# Substitutions in a nanobody against PilG

The target is the twitching motility protein PilG.

Target sequence: MRLQRICLVDDARAMQTLANRVLVQQLGKELVVASNGFEALDVINTTEPDACFIDVDMPELNGLQLVSIIRANPKFEKMPIAMLSSAASIFDHQKGLIAGADRYLTKPFSKDSIEAALKEMEAMYE

Starting nanobody, numbered sequentially along the chain: DVQLQESGGGSVQAGGSLTLSCTASGLNVGNLIIGWYRQAPGKERELIATITPDGTANYKDSVQGRFIITRDNTGDNTKSTVTLQMNRLKPEDTAVYYCNTIDIRTLQSTWGQGTRVTVSS

Predicted starting complex, target first:
Amino acid sequence: MRLQRICLVDDARAMQTLANRVLVQQLGKELVVASNGFEALDVINTTEPDACFIDVDMPELNGLQLVSIIRANPKFEKMPIAMLSSAASIFDHQKGLIAGADRYLTKPFSKDSIEAALKEMEAMYE
Amino acid sequence: DVQLQESGGGSVQAGGSLTLSCTASGLNVGNLIIGWYRQAPGKERELIATITPDGTANYKDSVQGRFIITRDNTGDNTKSTVTLQMNRLKPEDTAVYYCNTIDIRTLQSTWGQGTRVTVSS
């Protein structure tokens, strides 16, 4: 299954710009963006993305809380989720997997890391 | 469907306090995440505080330590009253404040009508 609509949940403009360059301009994907976890719930519900990249470190509703909520909804039970985190926290990696994320990426991201994650997520849900 | 009733607000001098209330009514309000947004004149609406079903509160840095969000649900989970206690108010806190709910099971979103807060120097 090819993933076409990709949701990014991250408030960093640099990450949003990178995701647009790689996913939209280079890979021809559709990108939908949410700047906090609370907004993300509405964006995910209304746009029904094929996959999400979710920042862990959001203050108003953090990424682990968001993933846990998404996974409780049967509609998105199987939707691929990659967590985005700073390099410092292996503990957040384990919590992300317990919360229901499929993958974990370390910031700062490269084009290659985003592409690799997308291909792995596509392979998981064939 | 969730129905919202907001109350509180008004005018206060800098350094003062105000309390906003948001009462959500429905069949199972125990599934709601409830958040407060505000919109200052000429600015975009910003999320400033949330409270999860288990009572975990989170705050934007600009209000951390001054604002306190709490919730109290009726025992039958048909009403949830969320309170935003706003202390040490500054003129920069002048805005229309909105309560927003999201049901974690359905992802249905409901918005309040907005409550005006004016903080004079």

All structures and binding effects here are computational predictions, with no experimental measurements behind them.

## N58D

The starting nanobody is the first template, the best design so far on which each mutant is built. Its N58, in CDR2, rests against the target's E60. Applying N58D yields a looser predicted binder, so the template stays as it is.

The mutant has no reliable placement on PilG, which leaves its contacts unknown. Aspartate is close to asparagine in shape, so the likely trouble is its negative charge beside the acidic E60.

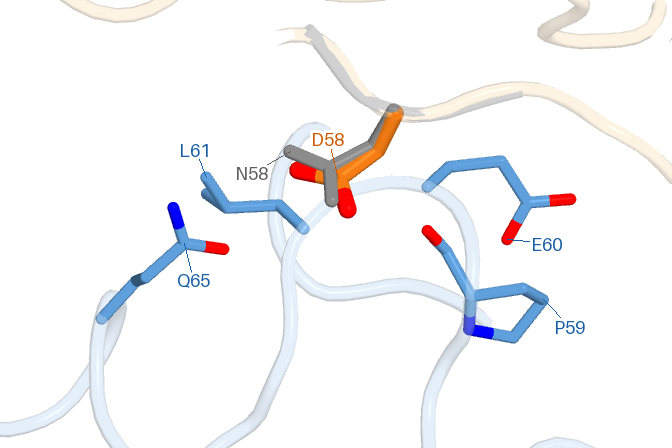
N58D laid onto the template's pose, with the old side chain in gray, the new one in orange and target residues P59, E60, L61 and Q65 in blue. In every panel, a dashed line is a polar contact in that particular model; some don't hold up in repeat predictions, and the text doesn't count them.

## T50I and Y59K

In CDR2, T50 touches the target's F38 and E60 and hydrogen bonds to the E60 backbone, while Y59 only grazes the target's P59. Built from the template, the mutant with T50I and Y59K is predicted to be the weaker binder and is set aside.

Its position on the target is uncertain. Isoleucine lacks threonine's hydroxyl, so a lost hydrogen bond is plausible, although Y59K could also be responsible.

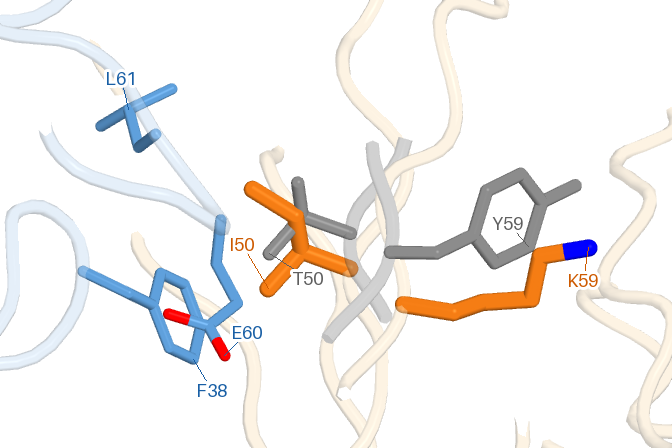
T50I and Y59K, with target residues F38, E60 and L61.

## N100D and I104V

Both substitutions fall in CDR3, where N100 lies against the target's F38 and I104 against its I69. The form carrying N100D and I104V performs far worse than the template in the predictions, and neither change is kept.

No dependable complex emerges. Burying a charge beside an aromatic ring may be costly, and valine may reach I69 less well, but this pair cannot separate the two effects.

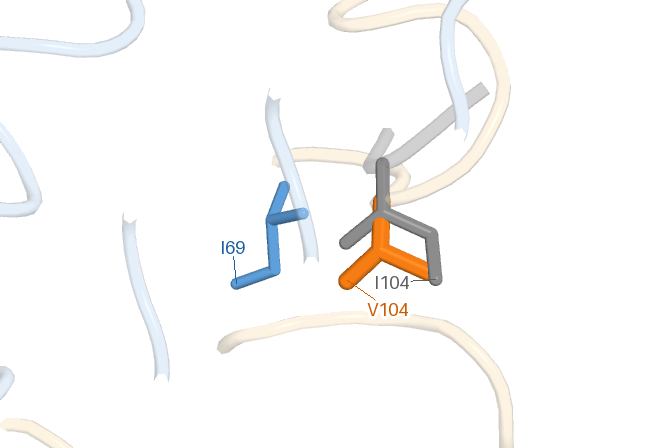
I104V, with target residue I69.

## L107V

L107, in CDR3, sits among the target's L41, N45 and F76. If the binder acquires L107V, the complex is expected to be less stable, so leucine stays.

The mutant cannot be placed with confidence. Valine is shorter and branches closer to the backbone, so it probably fills less of this largely hydrophobic site.

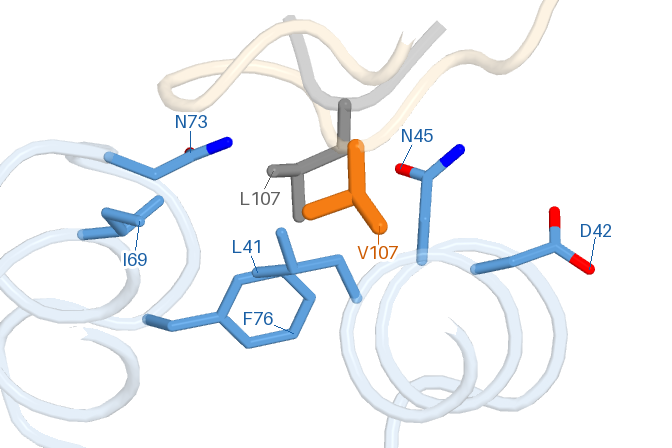
L107V laid onto the template's pose, with target residues L41, D42, N45, I69, N73 and F76.

## G35P

G35, at the end of CDR1, makes only glancing contact with the target's F38. The G35P mutant is predicted to bind far worse and is dropped.

There is no trustworthy structure of this complex to inspect. Proline restricts the backbone and removes an amide hydrogen, which could distort the strand that faces F38.

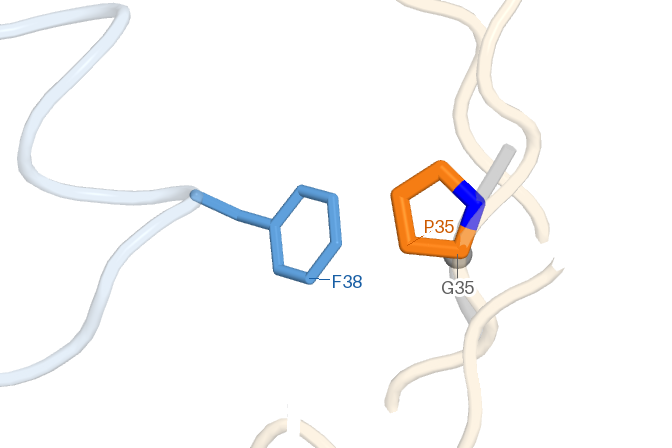
G35P, with target residue F38.

## R105I

R105, in CDR3, uses its backbone to hydrogen bond with the target's N73. Compared with the template, R105I comes out about equal in predicted binding, and arginine is retained.

I105 makes the same bond. Because that interaction belongs to the main chain, even a switch from a charged side chain to a hydrophobic one seems to matter little.

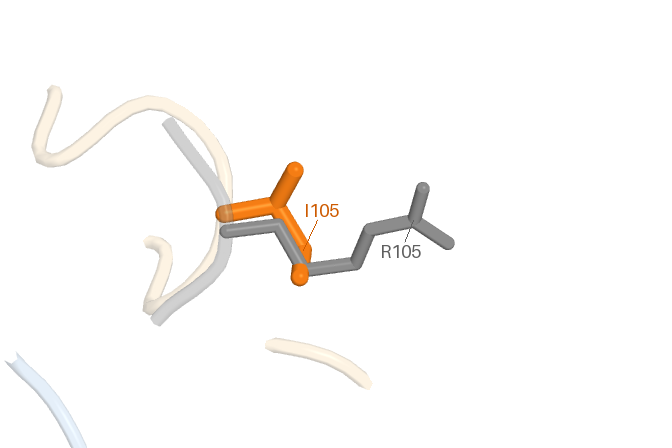
R105I, with no target residue close enough to be drawn.

## L107F

The template still has leucine at CDR3 position 107, touching the target's L41, N45 and F76. Applying L107F yields a tighter predicted binder, which becomes the new template.

F107 keeps those neighbors and also reaches the target's I69 and N73. Together with the poorer showing of valine, this suggests a site with room to spare, which a large aromatic ring fills more completely than leucine does.

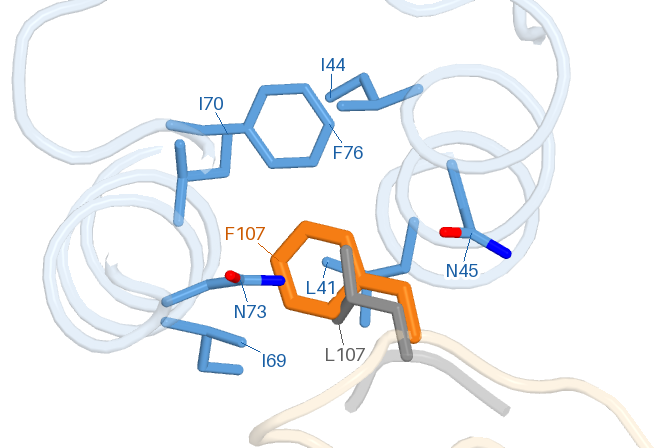
L107F, with target residues L41, I44, N45, I69, I70, N73 and F76.

## I33V

In the new template, I33 of CDR1 leans on the target's F38. The I33V mutant built from it is predicted to be neither clearly stronger nor weaker, and the template is unchanged.

V33 still meets F38. The extra carbon of isoleucine appears unnecessary for that contact.

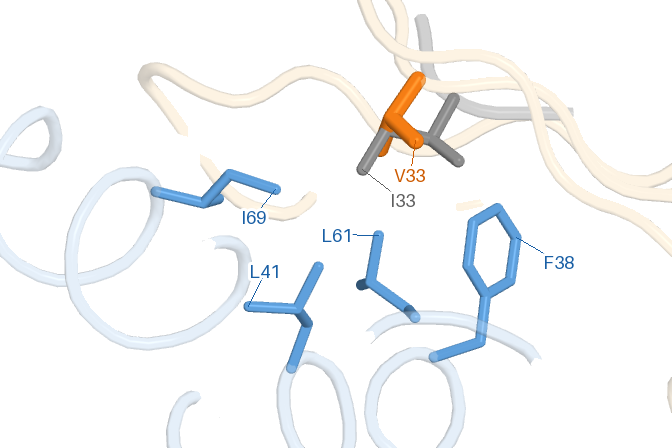
I33V, with target residues F38, L41, L61 and I69.

## I102W

I102, in CDR3, nestles against the target's F38 and L41. The I102W form performs far worse than the template in modelled binding and is discarded.

The prediction settles on no convincing arrangement. Tryptophan is hydrophobic enough for these neighbors, but its broad, rigid rings are probably too bulky for the space between binder and target.

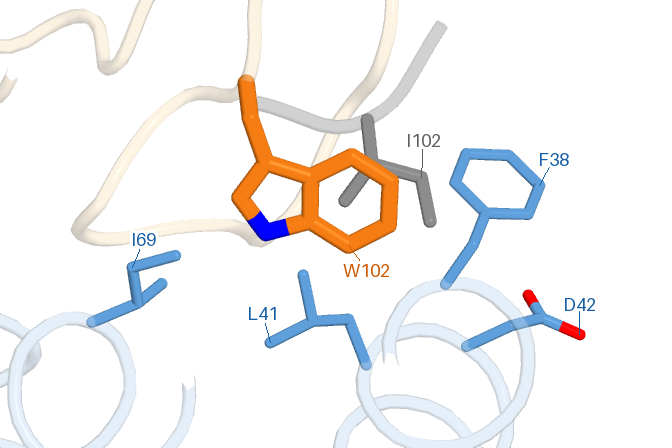
I102W, with target residues F38, L41, D42 and I69.

## R105Q

The binder's R105 still offers a backbone hydrogen bond to the target's N73. With R105Q, the complex is expected to be about as stable as before, so the template keeps arginine.

Glutamine preserves the bond, just as isoleucine does. This supports the idea that the side chain here contributes little.

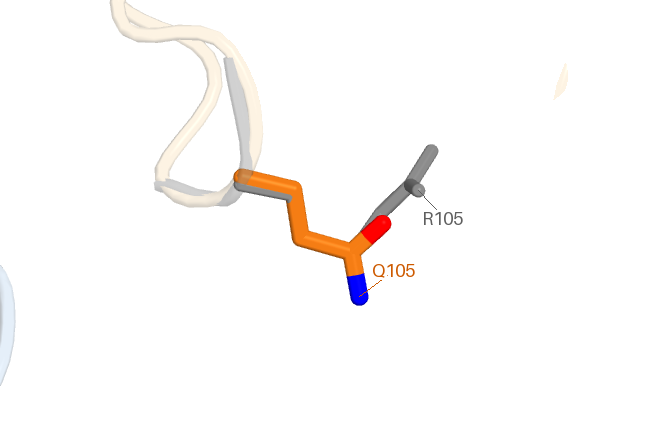
R105Q, with no target residue near enough to be shown.

## I33V and A57P

I33 in CDR1 contacts the target's F38, whereas A57 in CDR2 has no consistent contact with PilG. The mutant combining I33V and A57P is predicted to bind better, and both substitutions join L107F in the template.

V33 now touches the target's I69 as well as F38, and the binder's I104 gains contact with the target's A72. P57 makes no steady contact of its own. Since I33V alone is neutral, the gain points to A57P, either by itself or together with valine. Proline may stiffen CDR2 in a useful shape, though the contacts do not establish this.

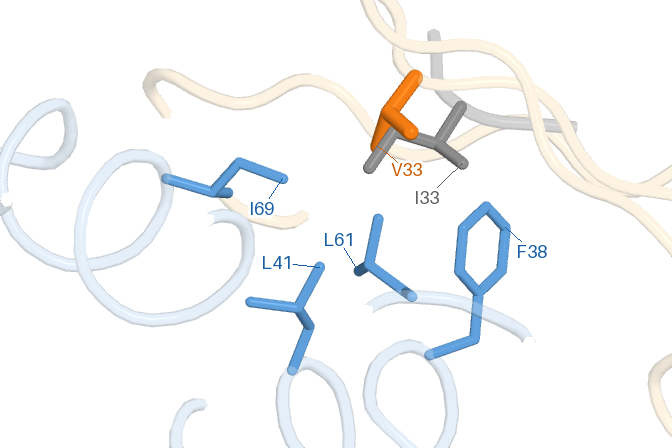
I33V in the double mutant, with target residues F38, L41, L61 and I69.

## T52V and N100D

T52 in CDR2 brushes the target's L61 and Q65, and N100 in CDR3 sits against its F38. Set beside the template, the mutant with T52V and N100D comes out far worse in predicted binding and is not carried forward.

Both new residues keep the old contacts, but the salt bridge between the binder's K60 and the target's E60 disappears. N100D has now featured in two large losses, which casts suspicion on a charge next to F38. Neither mutant tests it alone, however.

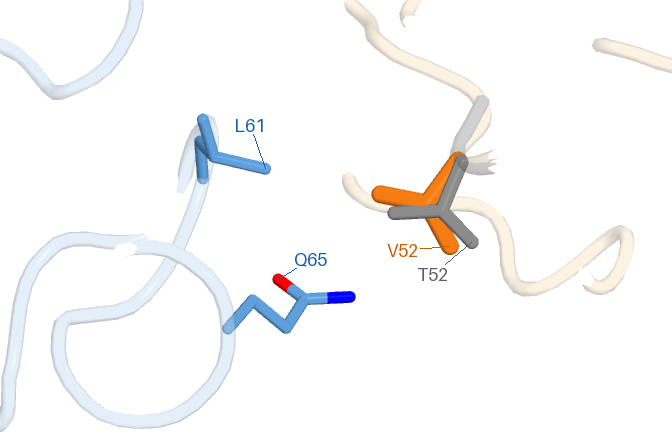
T52V, with target residues L61 and Q65.

## I34K

I34, in CDR1, has only marginal contact with the target's F38. Introducing I34K yields a looser predicted binder, so isoleucine remains.

K34 is just as marginal, but the binder's V33 loses the target's I69, and its I104 loses A72. These are the contacts that arrived with I33V and A57P. Position 34 probably supports the nanobody's core, where a lysine could shift the surrounding loops.

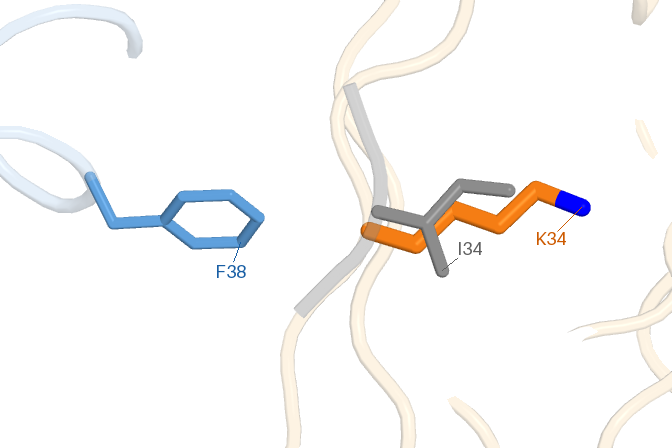
I34K, with target residue F38.

## I102K

I102 in CDR3 makes hydrophobic contact with the target's F38 and L41. Built from the template, the I102K mutant is predicted to be the stronger binder and takes over as the template.

K102 keeps both contacts and adds a salt bridge to the target's D42. In the binder's framework, Y37 also gains contact with the target's E39, including a hydrogen bond. Lysine seems to suit this boundary between hydrophobic and acidic surface: its slender carbon chain fits where tryptophan apparently cannot, and its charged tip finds a partner.

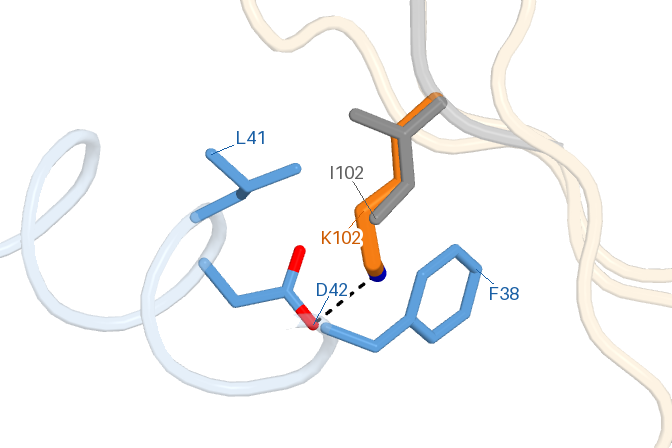
I102K, with target residues F38, L41 and D42.

## N58L

In the current template, N58 of CDR2 touches the target's E60 and hydrogen bonds to its Q65. If the binder takes on N58L, the complex is expected to be far less stable, so asparagine stays.

L58 spreads across the target's P59, E60, L61 and N62, but the bond to Q65 is gone. The wider contact apparently cannot replace it. With aspartate also faring poorly, this position seems to prefer a neutral, polar side chain.

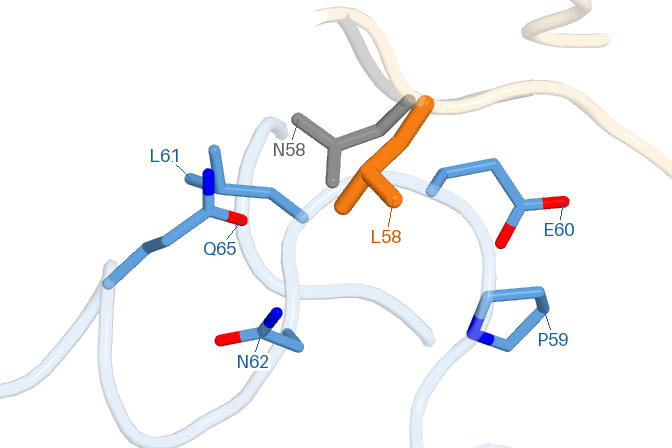
N58L, with target residues P59, E60, L61, N62 and Q65.

## R105H

R105 in CDR3 now only skims the target's A72, N73 and P74. The R105H mutant is predicted to bind about as well as the template and is not adopted.

H105 hydrogen bonds to the backbone of A72, and its own backbone bonds to N73. These added bonds do not explain an unchanged result, though at an exposed edge they may simply replace bonds to water.

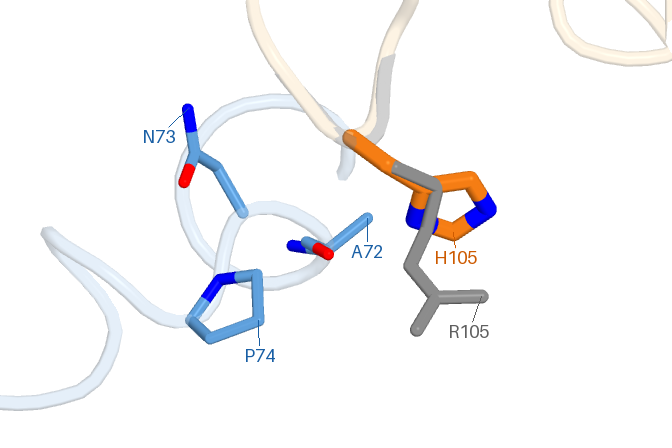
R105H, with target residues A72, N73 and P74.

## K102L and R105V

In CDR3, K102 lies along the target's F38 and L41 and pairs with its D42, while R105 lightly touches A72, N73 and P74. Relative to the template, the combination of K102L and R105V is far worse in predicted binding, and both are left behind.

The mutant has no well-defined binding position. Leucine cannot form the salt bridge, and position 105 has tolerated other changes, so K102L is the likelier cause. That remains an inference, because neither substitution is tested alone.

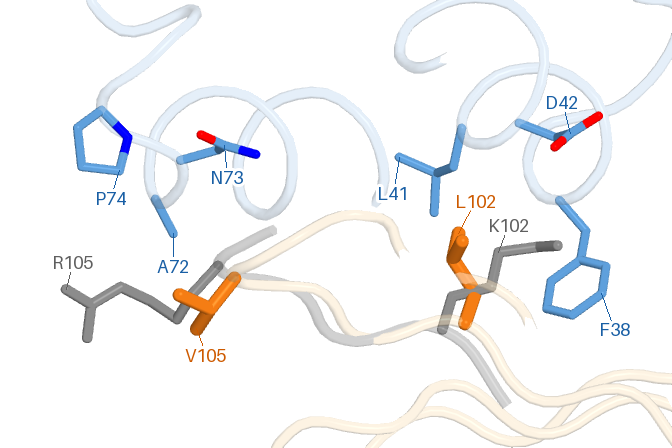
K102L and R105V, with target residues F38, L41, D42, A72, N73 and P74.

## T50I and N100K

T50 in CDR2 and N100 in CDR3 both contact the target's F38, and T50 also hydrogen bonds to the backbone of its E60. The form with T50I and N100K is predicted to perform far worse than the template, which stands.

The modelled complex is too uncertain to give contacts. Losing the hydroxyl, crowding a long charged side chain against F38, or both could account for the result.

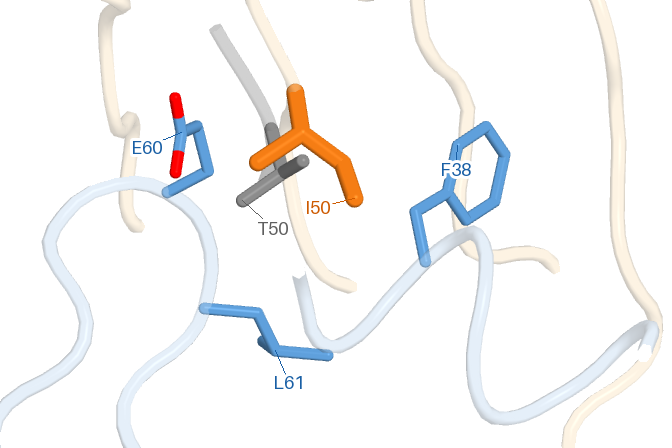
T50I, with target residues F38, E60 and L61.

## The resulting nanobody

The best design overall carries I33V, A57P, I102K and L107F. It is predicted to bind far better than the starting nanobody, and its interface is modelled with confidence.

Final sequence: DVQLQESGGGSVQAGGSLTLSCTASGLNVGNLVIGWYRQAPGKERELIATITPDGTPNYKDSVQGRFIITRDNTGDNTKSTVTLQMNRLKPEDTAVYYCNTKDIRTFQSTWGQGTRVTVSS

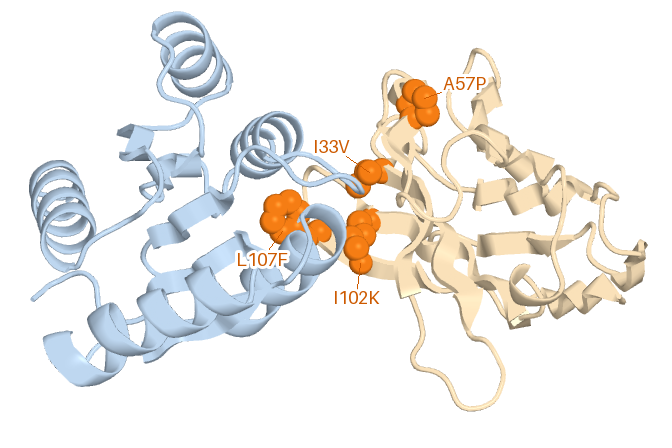
The whole final complex, with PilG in pale blue, the nanobody in pale orange and the side chains that differ from the start as orange spheres.

## What PilG wants from a binder

The predictions favor a binder that surrounds the target's F38. Here the nanobody's V33, Y37, L47, T50, N100 and K102 share that job, so the framework contributes alongside all three CDRs.

The clearest gains come from CDR3. Position 107 favors a large hydrophobic side chain, with phenylalanine settling among the target's L41, I44, N45, I70, N73 and F76. Position 102 favors lysine, which crosses F38 and L41 to pair with D42. Between them, the binder's I104 supplies hydrophobic contact with the target's I69 and A72.

Elsewhere, the favored design uses neutral polar side chains for hydrogen bonds: Y37 to the target's E39, T50 to its E60 backbone and N58 to its Q65. Proline at binder position 57 helps in the company of V33, perhaps by shaping CDR2. Position 105 is permissive, accepting isoleucine, glutamine or histidine with little predicted effect.

On the binder, the predictions disfavor valine at 107, tryptophan at 102, aspartate or leucine at 58, lysine at 34 and proline at 35. They also argue against a charge at 100, isoleucine at 50 and giving up the lysine at 102, although those losses all come from paired substitutions.